The target was a stress responsive A/B barrel domain protein from Christensenella. Its site spanned two helical stretches and their adjoining loops, a surface of mixed hydrophobic and charged side chains.

The target sequence was: MVRHIILWNIREEIAGVERVRVKEAMKRELEGLRGKIDGLLELEVVTRPLPSCNADVMLKSVFTDAQALADYIVHPEHKRVGQEFVRPVVCNRMCMDYEE

The binder was an antibody Fv, which started as: VH: EVKLHQSGAELVNPGASVKISCKAPGYSPVLPYIEWVKQRPGHGLEWIGEINLNTGETNYNEKFKDKATFTADTSSNTAYMQLSSLTSDDSAVYYCAKEGMLYWGQGTTVTVSS VL: DIELTQSPSSMYASLGERVTITCKASQDINEYLNWFQQKPGKSPKTLIYHADKLMDGVPSRFSGSGSGQDYSLIISSLEFEDMGIYYCLQNNQLPFTFGGGTKLELK

This is the structural model for those sequences.
Amino acid sequence: MVRHIILWNIREEIAGVERVRVKEAMKRELEGLRGKIDGLLELEVVTRPLPSCNADVMLKSVFTDAQALADYIVHPEHKRVGQEFVRPVVCNRMCMDYEE
Amino acid sequence: EVKLHQSGAELVNPGASVKISCKAPGYSPVLPYIEWVKQRPGHGLEWIGEINLNTGETNYNEKFKDKATFTADTSSNTAYMQLSSLTSDDSAVYYCAKEGMLYWGQGTTVTVSS
Amino acid sequence: DIELTQSPSSMYASLGERVTITCKASQDINEYLNWFQQKPGKSPKTLIYHADKLMDGVPSRFSGSGSGQDYSLIISSLEFEDMGIYYCLQNNQLPFTFGGGTKLELK
């Protein structure tokens, strides 16, 4: 199995009240990919990190294998969510993919 | 740069209604709120409320709850504000704004005649 | 509602002078404070967001500072095009609220 972990910050131009709204929209739309993409086994978005953290949002997901992850990356629904709900509001993206 | 385009100036009679539009090209579903602001000389700036262009959900400042009504046309990325039962106190410049008021429209002047 | 008390309400300054405008919030707003400029007959233009971040295209002579309840806008060396009215705005929470403005006039 392959795990796919992403960490982001929310951009600083996003206002205080808007940061909560943005994180909830990201969580809703990214988690909504469950059941739409073959080989995607698990997907959770964490939006409330403890104060010690320097990241604002984490995506954690599990795929059947590396091919399933590759297919996910180019999947139209993933591209739509990324374009509409993620890229406009995030920065400092860090990615870790690994086998288990 | 993100540009908001508002409808033109309005001259209206007391007791009438007026509807102002705000077109938001480049609509972003993750930042869907349009804010409305009133500016009068001597009274500063006041937040009227907001509408979610994606869902139509609204939040009103209590002061304006019986004065302003928000609607949206998602297909045209346009927000509307209707002001009802107009009095001279409603004569002002009205702005729309987005992304926590980071970007502002050009303003719409409403003049309520005597 | 969060009150923003802006000072001074108006001021005169000379070209090249350092200008400081202050904004005091009635409670902690976690640096979610914007500064915008408005020239006569024109729409507002955001200069500073998140207390100290400069908008793209805004001259580097503008800067912001502050935390908690106390914030400042600084123009390091005043230029003629800087005349107008300056406002603070808190966007930490609803309802969004504004300072009373500072009119900046050439001496």

One part of the site ran from target E12 to A25, and the other comprised E84, F85, P88 and V89. Binder residues are marked HC for the heavy chain or LC for the light chain, and numbered sequentially along each. Every structure and binding outcome here was a prediction from a modeled interface, with nothing measured. Each design was made from the best one so far, the baseline, and compared with it.

## Design 1: HC L31K

HC L31K probably impaired binding, according to the prediction. In CDR-H1, the leucine had rested against target I14, V22 and V89. Lysine kept only V89, and two backbone hydrogen bonds from CDR-L3 also disappeared. A charged tip was presumably a poor match for this hydrophobic patch.

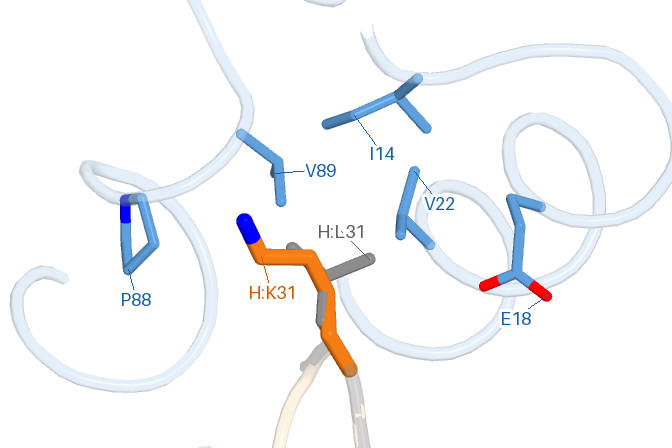
HC L31K is shown with the old side chain gray, the new one orange, and target residues including I14, V22 and V89 blue. The close-ups each come from a single predicted structure, whose polar contacts are dashed; the discussion ignores those that don't recur across predictions.

## Design 2: HC P29K

With HC P29K, the modeled binder appeared to hold the target less tightly. Lysine preserved the proline's contacts with target E84 and F85 and added a salt bridge to E84, but neighboring HC V30 lost target P88. Proline restricts the backbone, and its shaping of CDR-H1 may have been worth more than the charge pair.

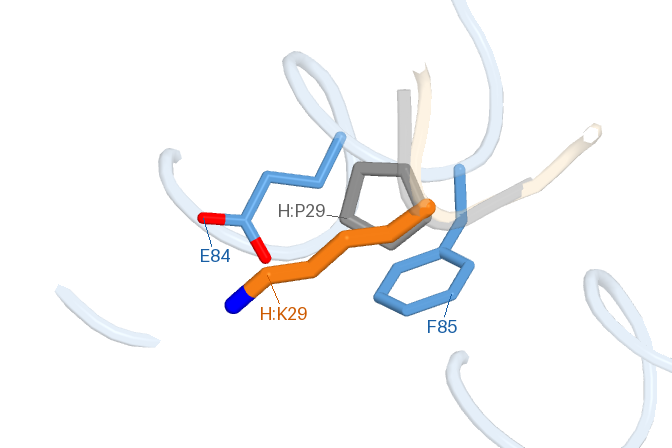
HC P29K is shown beside target E84 and F85.

## Design 3: HC V30D

The binder bearing HC V30D was predicted to underperform the baseline. This CDR-H1 valine had bridged both parts of the site, touching target V22, F85, P88 and V89. Aspartate gave up V22 and F85, and HC L31 lost target V89. Although HC Y27 gained target E84, a carboxylate likely suited these nonpolar surroundings poorly.

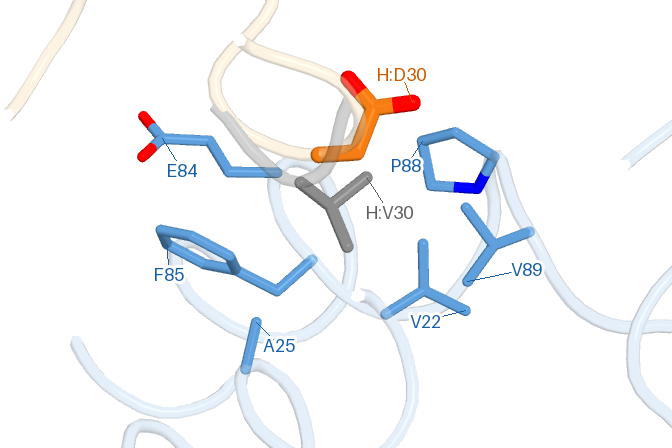
HC V30D is shown with target V22, F85, P88 and V89.

## Design 4: HC G100D

The binder was altered by HC G100D, and its predicted grip loosened greatly. The CDR-H3 glycine had only grazed target A15 and E18. Aspartate pressed against both, bringing its negative charge close to E18, which suggested repulsion compounded by crowding.

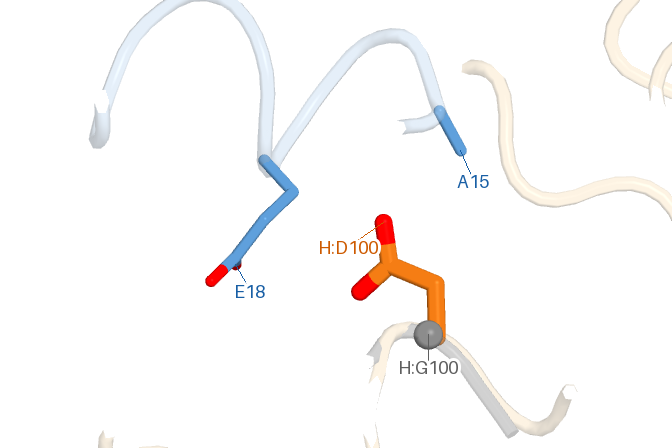
HC G100D is shown beside target A15 and E18.

## Design 5: HC Y33K

HC Y33K was predicted to impair binding severely. The CDR-H1 tyrosine had lain against target R21, and aromatic rings make good partners for arginine. Lysine replaced that contact with a positive charge near another positive charge, a likely source of the penalty.

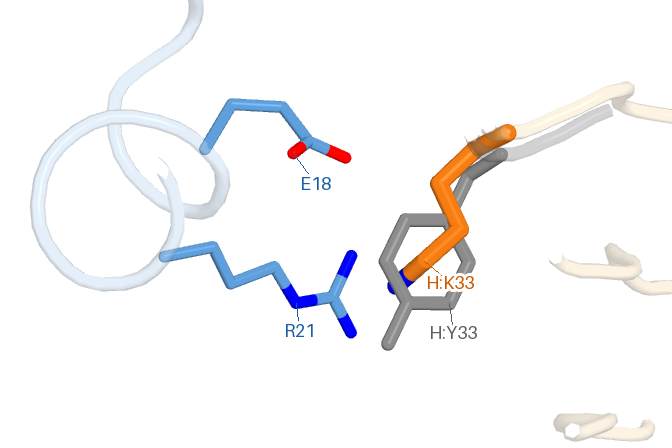
HC Y33K is shown with target E18 and R21.

## Design 6: LC L94M

With LC L94M, the binder appeared to bind less tightly in the model. Both side chains merely brushed target V17 and R21. Nearby in CDR-L3, however, LC N91 and LC N92 lost their backbone hydrogen bonds to target G16 and V17, so the longer methionine may have displaced the loop.

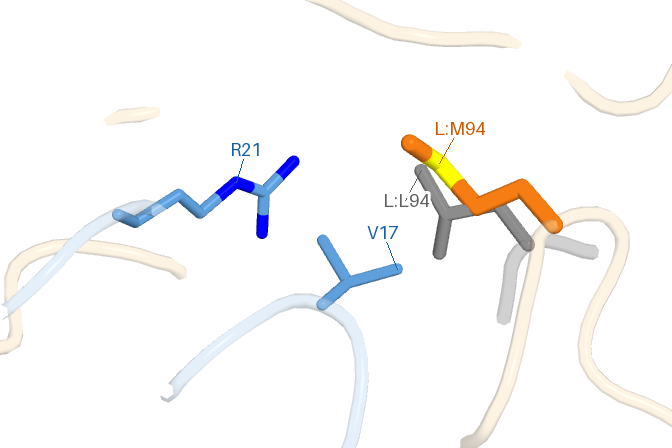
LC L94M is shown beside target V17 and R21.

## Design 7: LC N91R

The binder bearing LC N91R fell far below the baseline in predicted binding. Asparagine had touched target A15 and made a backbone hydrogen bond to G16. Arginine bonded to the V17 backbone instead and formed a salt bridge with E18. Meanwhile, LC N92 lost its own bond to target V17, and HC L31 lost target V89. Accommodating the long side chain apparently cost more than the salt bridge returned.

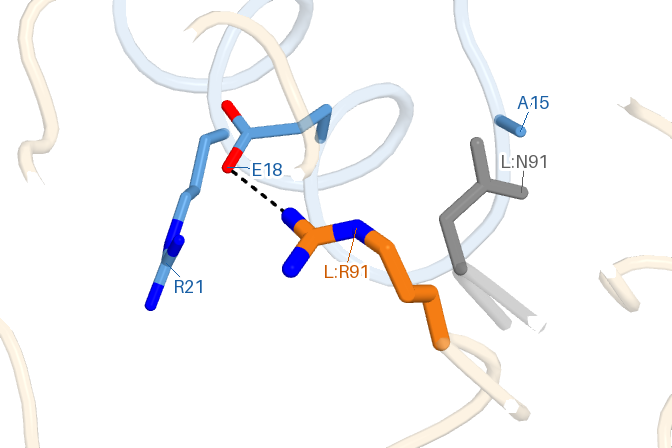
LC N91R is shown with target A15, E18 and R21.

## Design 8: LC Y49D

The substitution LC Y49D loosened the computed grip sharply. This framework tyrosine had covered target E12 and E13, whereas aspartate reached only E13. Other contacts went too, including the hydrogen bond from LC Y32 to target R19. A short acid was probably a poor replacement for a broad ring beside two glutamates.

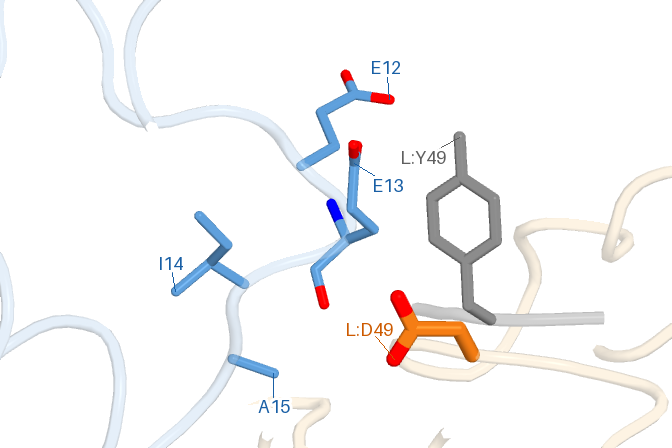
LC Y49D is shown beside target E12 through A15.

## Design 9: LC Y32R

LC Y32R probably weakened binding a great deal, as modeled. The CDR-L1 tyrosine had lain across target A15, G16 and R19, hydrogen bonding to R19. Arginine retained only the G16 contact and brought like charge near R19. The two CDR-L3 backbone bonds also vanished, consistent with repulsion unsettling the light chain's fit.

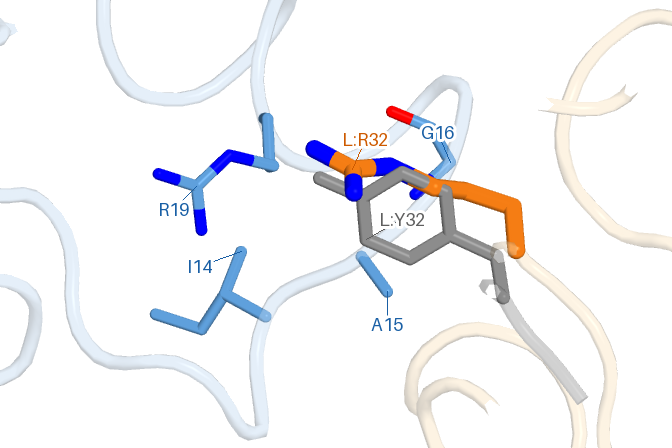
LC Y32R is shown with target A15, G16 and R19.

## Design 10: HC L31G

With HC L31G, the binder was predicted to bind far less tightly. No reliable arrangement of the complex emerged, so the new contacts were unknown. Glycine removed the side chain that had met target I14, V22 and V89. Together with the lysine result, this suggested a need for hydrophobic bulk here.

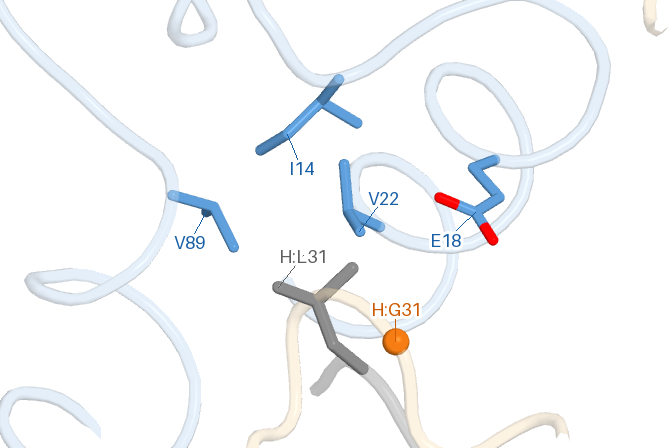
HC L31G is shown with target I14, V22 and V89.

## Design 11: HC L102I

The binder bearing HC L102I underperformed the baseline in the prediction. At this CDR-H3 position, both isomers leaned on target E13, so the contacts did not explain the difference. Isoleucine's branch nearer the backbone may have fitted less comfortably.

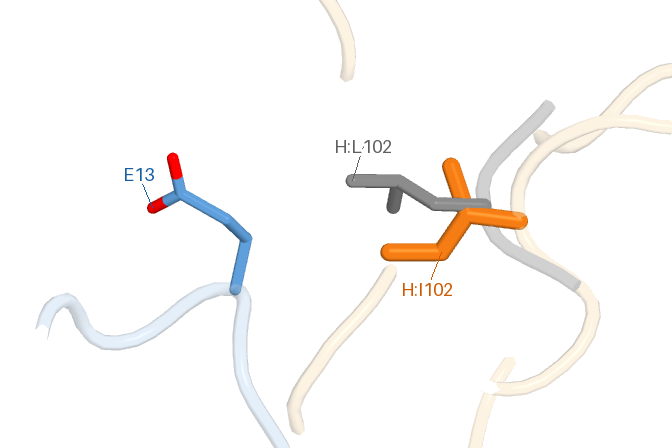
HC L102I is shown beside target E13.

## Design 12: LC L94E

The binder was altered by LC L94E, and its modeled grip loosened. Glutamate turned a glancing contact with target R21 into a salt bridge, but LC N91 lost its backbone bond to target G16. As with methionine, replacing this leucine seemed to disturb CDR-L3.

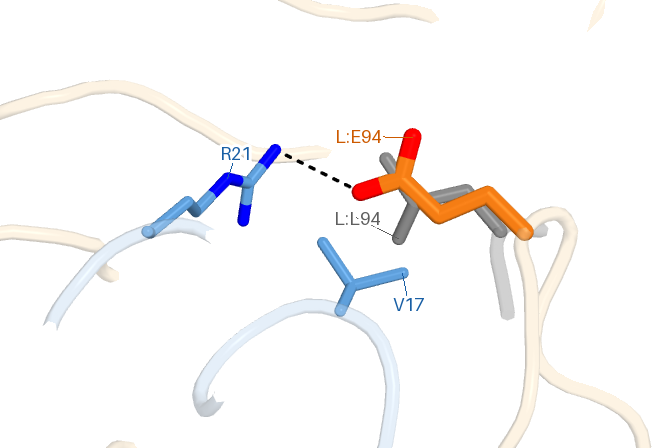
LC L94E is shown with target V17 and R21.

## Design 13: LC F96Y

LC F96Y was predicted to improve binding, and this design became the baseline. Tyrosine kept the CDR-L3 ring against target V17 while adding a hydroxyl, which may have suited the charged neighborhood. No new hydrogen bond appeared, though, and HC L31 lost target I14, so the contacts left the gain unexplained.

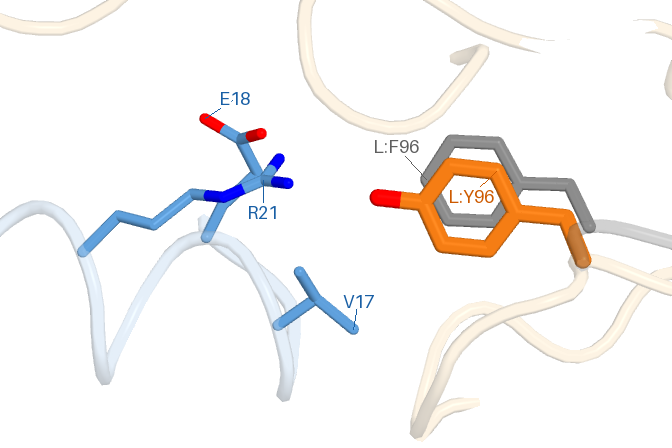
LC F96Y is shown beside target V17, E18 and R21.

## Design 14: HC P29H

With HC P29H, the modeled binder appeared to hold much less tightly. Histidine still met target E84 and F85, but HC V30 lost target P88 and HC L31 lost target V89. Echoing the lysine at this position, the result suggested that proline set up its neighbors for contact.

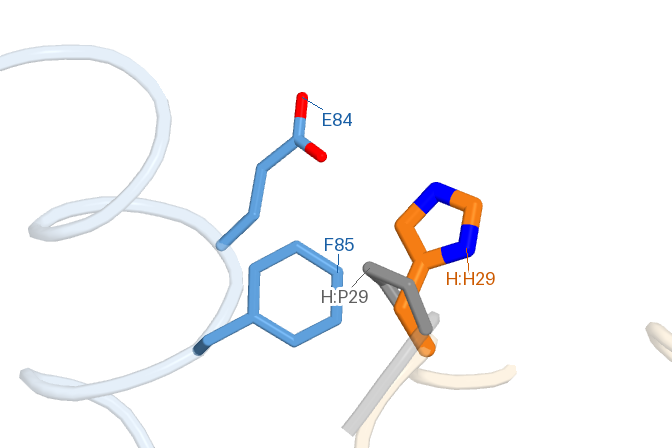
HC P29H is shown with target E84 and F85.

## Design 15: HC V30L

The binder bearing HC V30L was predicted to underperform the baseline by a wide margin. Leucine kept target V22, F85 and V89, but exchanged P88 for E84. Hydrophobicity alone seemed insufficient, and valine's compact shape probably fitted better than either leucine or aspartate.

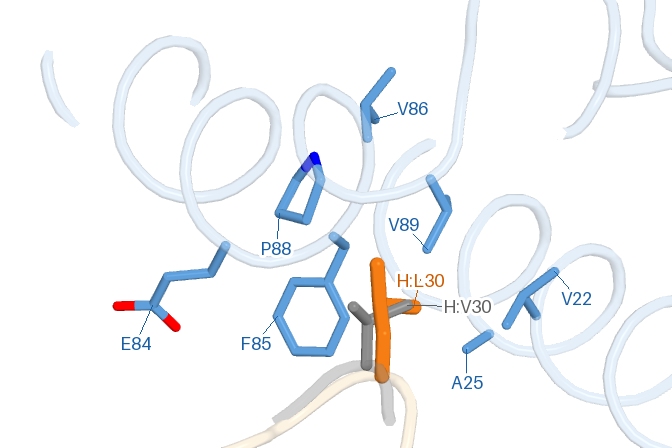
HC V30L is shown among target V22, E84, F85, P88 and V89.

## Design 16: HC E99L

The binder was altered by HC E99L. Its predicted grip tightened, and the substitution joined LC F96Y in the baseline. The CDR-H3 glutamate had made no consistent target contact, while leucine lightly touched target I14 and E18, and HC L31 lost a contact with that same E18. With so little new packing, the benefit may have come from removing a negative charge near an acidic part of the target.

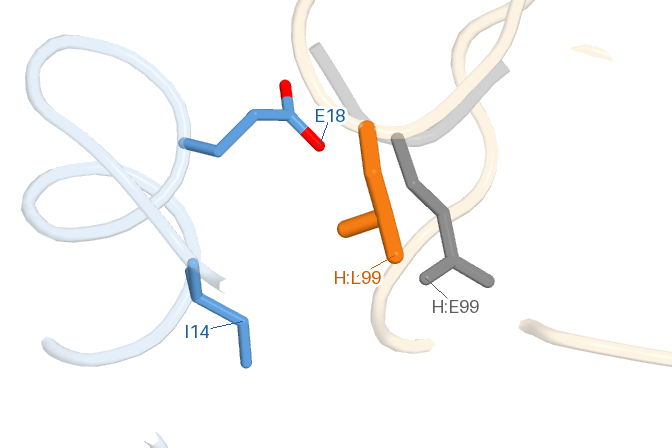
HC E99L is shown beside target I14 and E18.

## Design 17: HC G100T

HC G100T probably impaired binding, judging by the model. Glycine had skimmed target E18, and threonine skimmed A15 as well. Elsewhere, HC L31 regained target E18 while LC L94 lost target V17. Since a neutral replacement and an acidic one had both fared worse, the position seemed to need glycine's small size or backbone freedom.

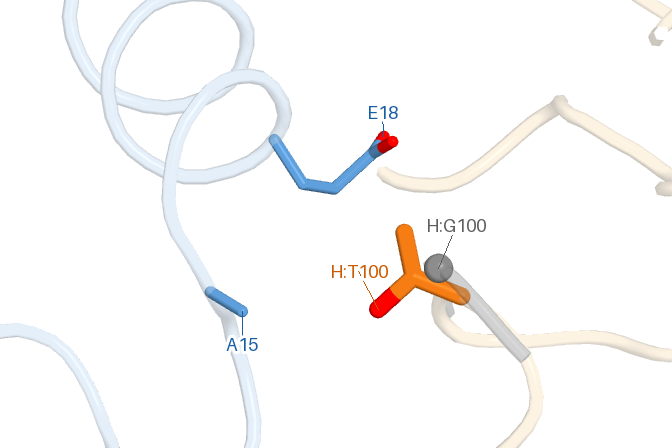
HC G100T is shown with target A15 and E18.

## Design 18: LC N92G

With LC N92G, the binder appeared to bind more tightly in the prediction, and the substitution was kept. By now the asparagine only grazed target G16 and V17, as did glycine. The changes lay elsewhere: HC L31 regained target I14, and HC L99 settled against target I14 and E18. In exchange, HC V30 lost target V22, and the hydrogen bonds from LC Y32 to target R19 and LC H50 to target E12 disappeared. A more flexible CDR-L3 may have let the target sit closer to the two leucines.

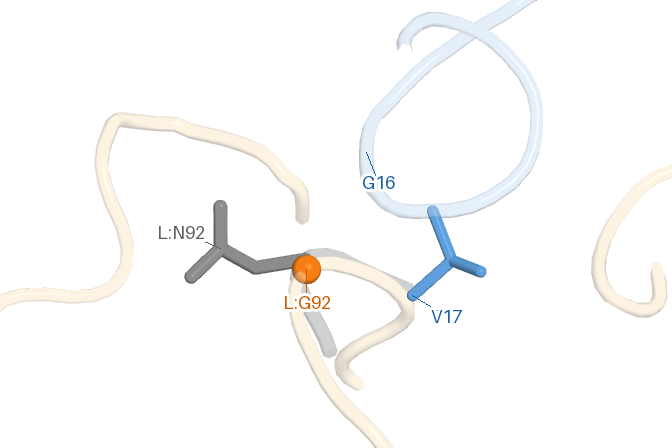
LC N92G is shown beside target G16 and V17.

## What the predictions favored

The best design overall carried HC E99L + LC N92G + LC F96Y and was predicted to bind far better than the start, with a confidently modeled interface.

Its sequence was: VH: EVKLHQSGAELVNPGASVKISCKAPGYSPVLPYIEWVKQRPGHGLEWIGEINLNTGETNYNEKFKDKATFTADTSSNTAYMQLSSLTSDDSAVYYCAKLGMLYWGQGTTVTVSS VL: DIELTQSPSSMYASLGERVTITCKASQDINEYLNWFQQKPGKSPKTLIYHADKLMDGVPSRFSGSGSGQDYSLIISSLEFEDMGIYYCLQNGQLPYTFGGGTKLELK

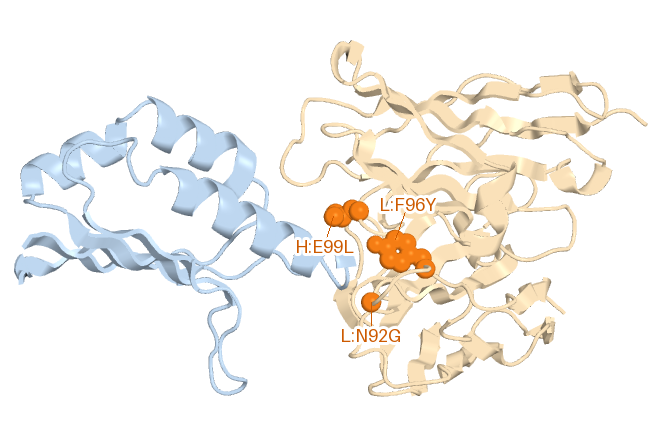
The final complex is shown with the target pale blue, the binder pale orange, and side chains that differ from the start as orange spheres.

The predictions favored a closely fitted hydrophobic CDR-H1: rigid HC P29 against target E84 and F85, compact HC V30 against F85, P88 and V89, and HC L31 against I14, V22 and V89. Around it they favored tyrosines, with HC Y33 on target R21, LC Y32 on target A15 and G16, LC Y49 on target E12 and E13, and LC Y96 on target V17. Leucine was preferred at HC 99, HC 102 and LC 94, and glycine at HC 100 and LC 92.

They argued against charge on the hydrophobic patch, acids near target E12, E13 or E18, and bases near target R19 or R21. Even the designs that gained a salt bridge fared worse, each losing other contacts. As modeled, this target favored uncharged side chains of well-matched shape at these positions, with no added bulk where glycine served.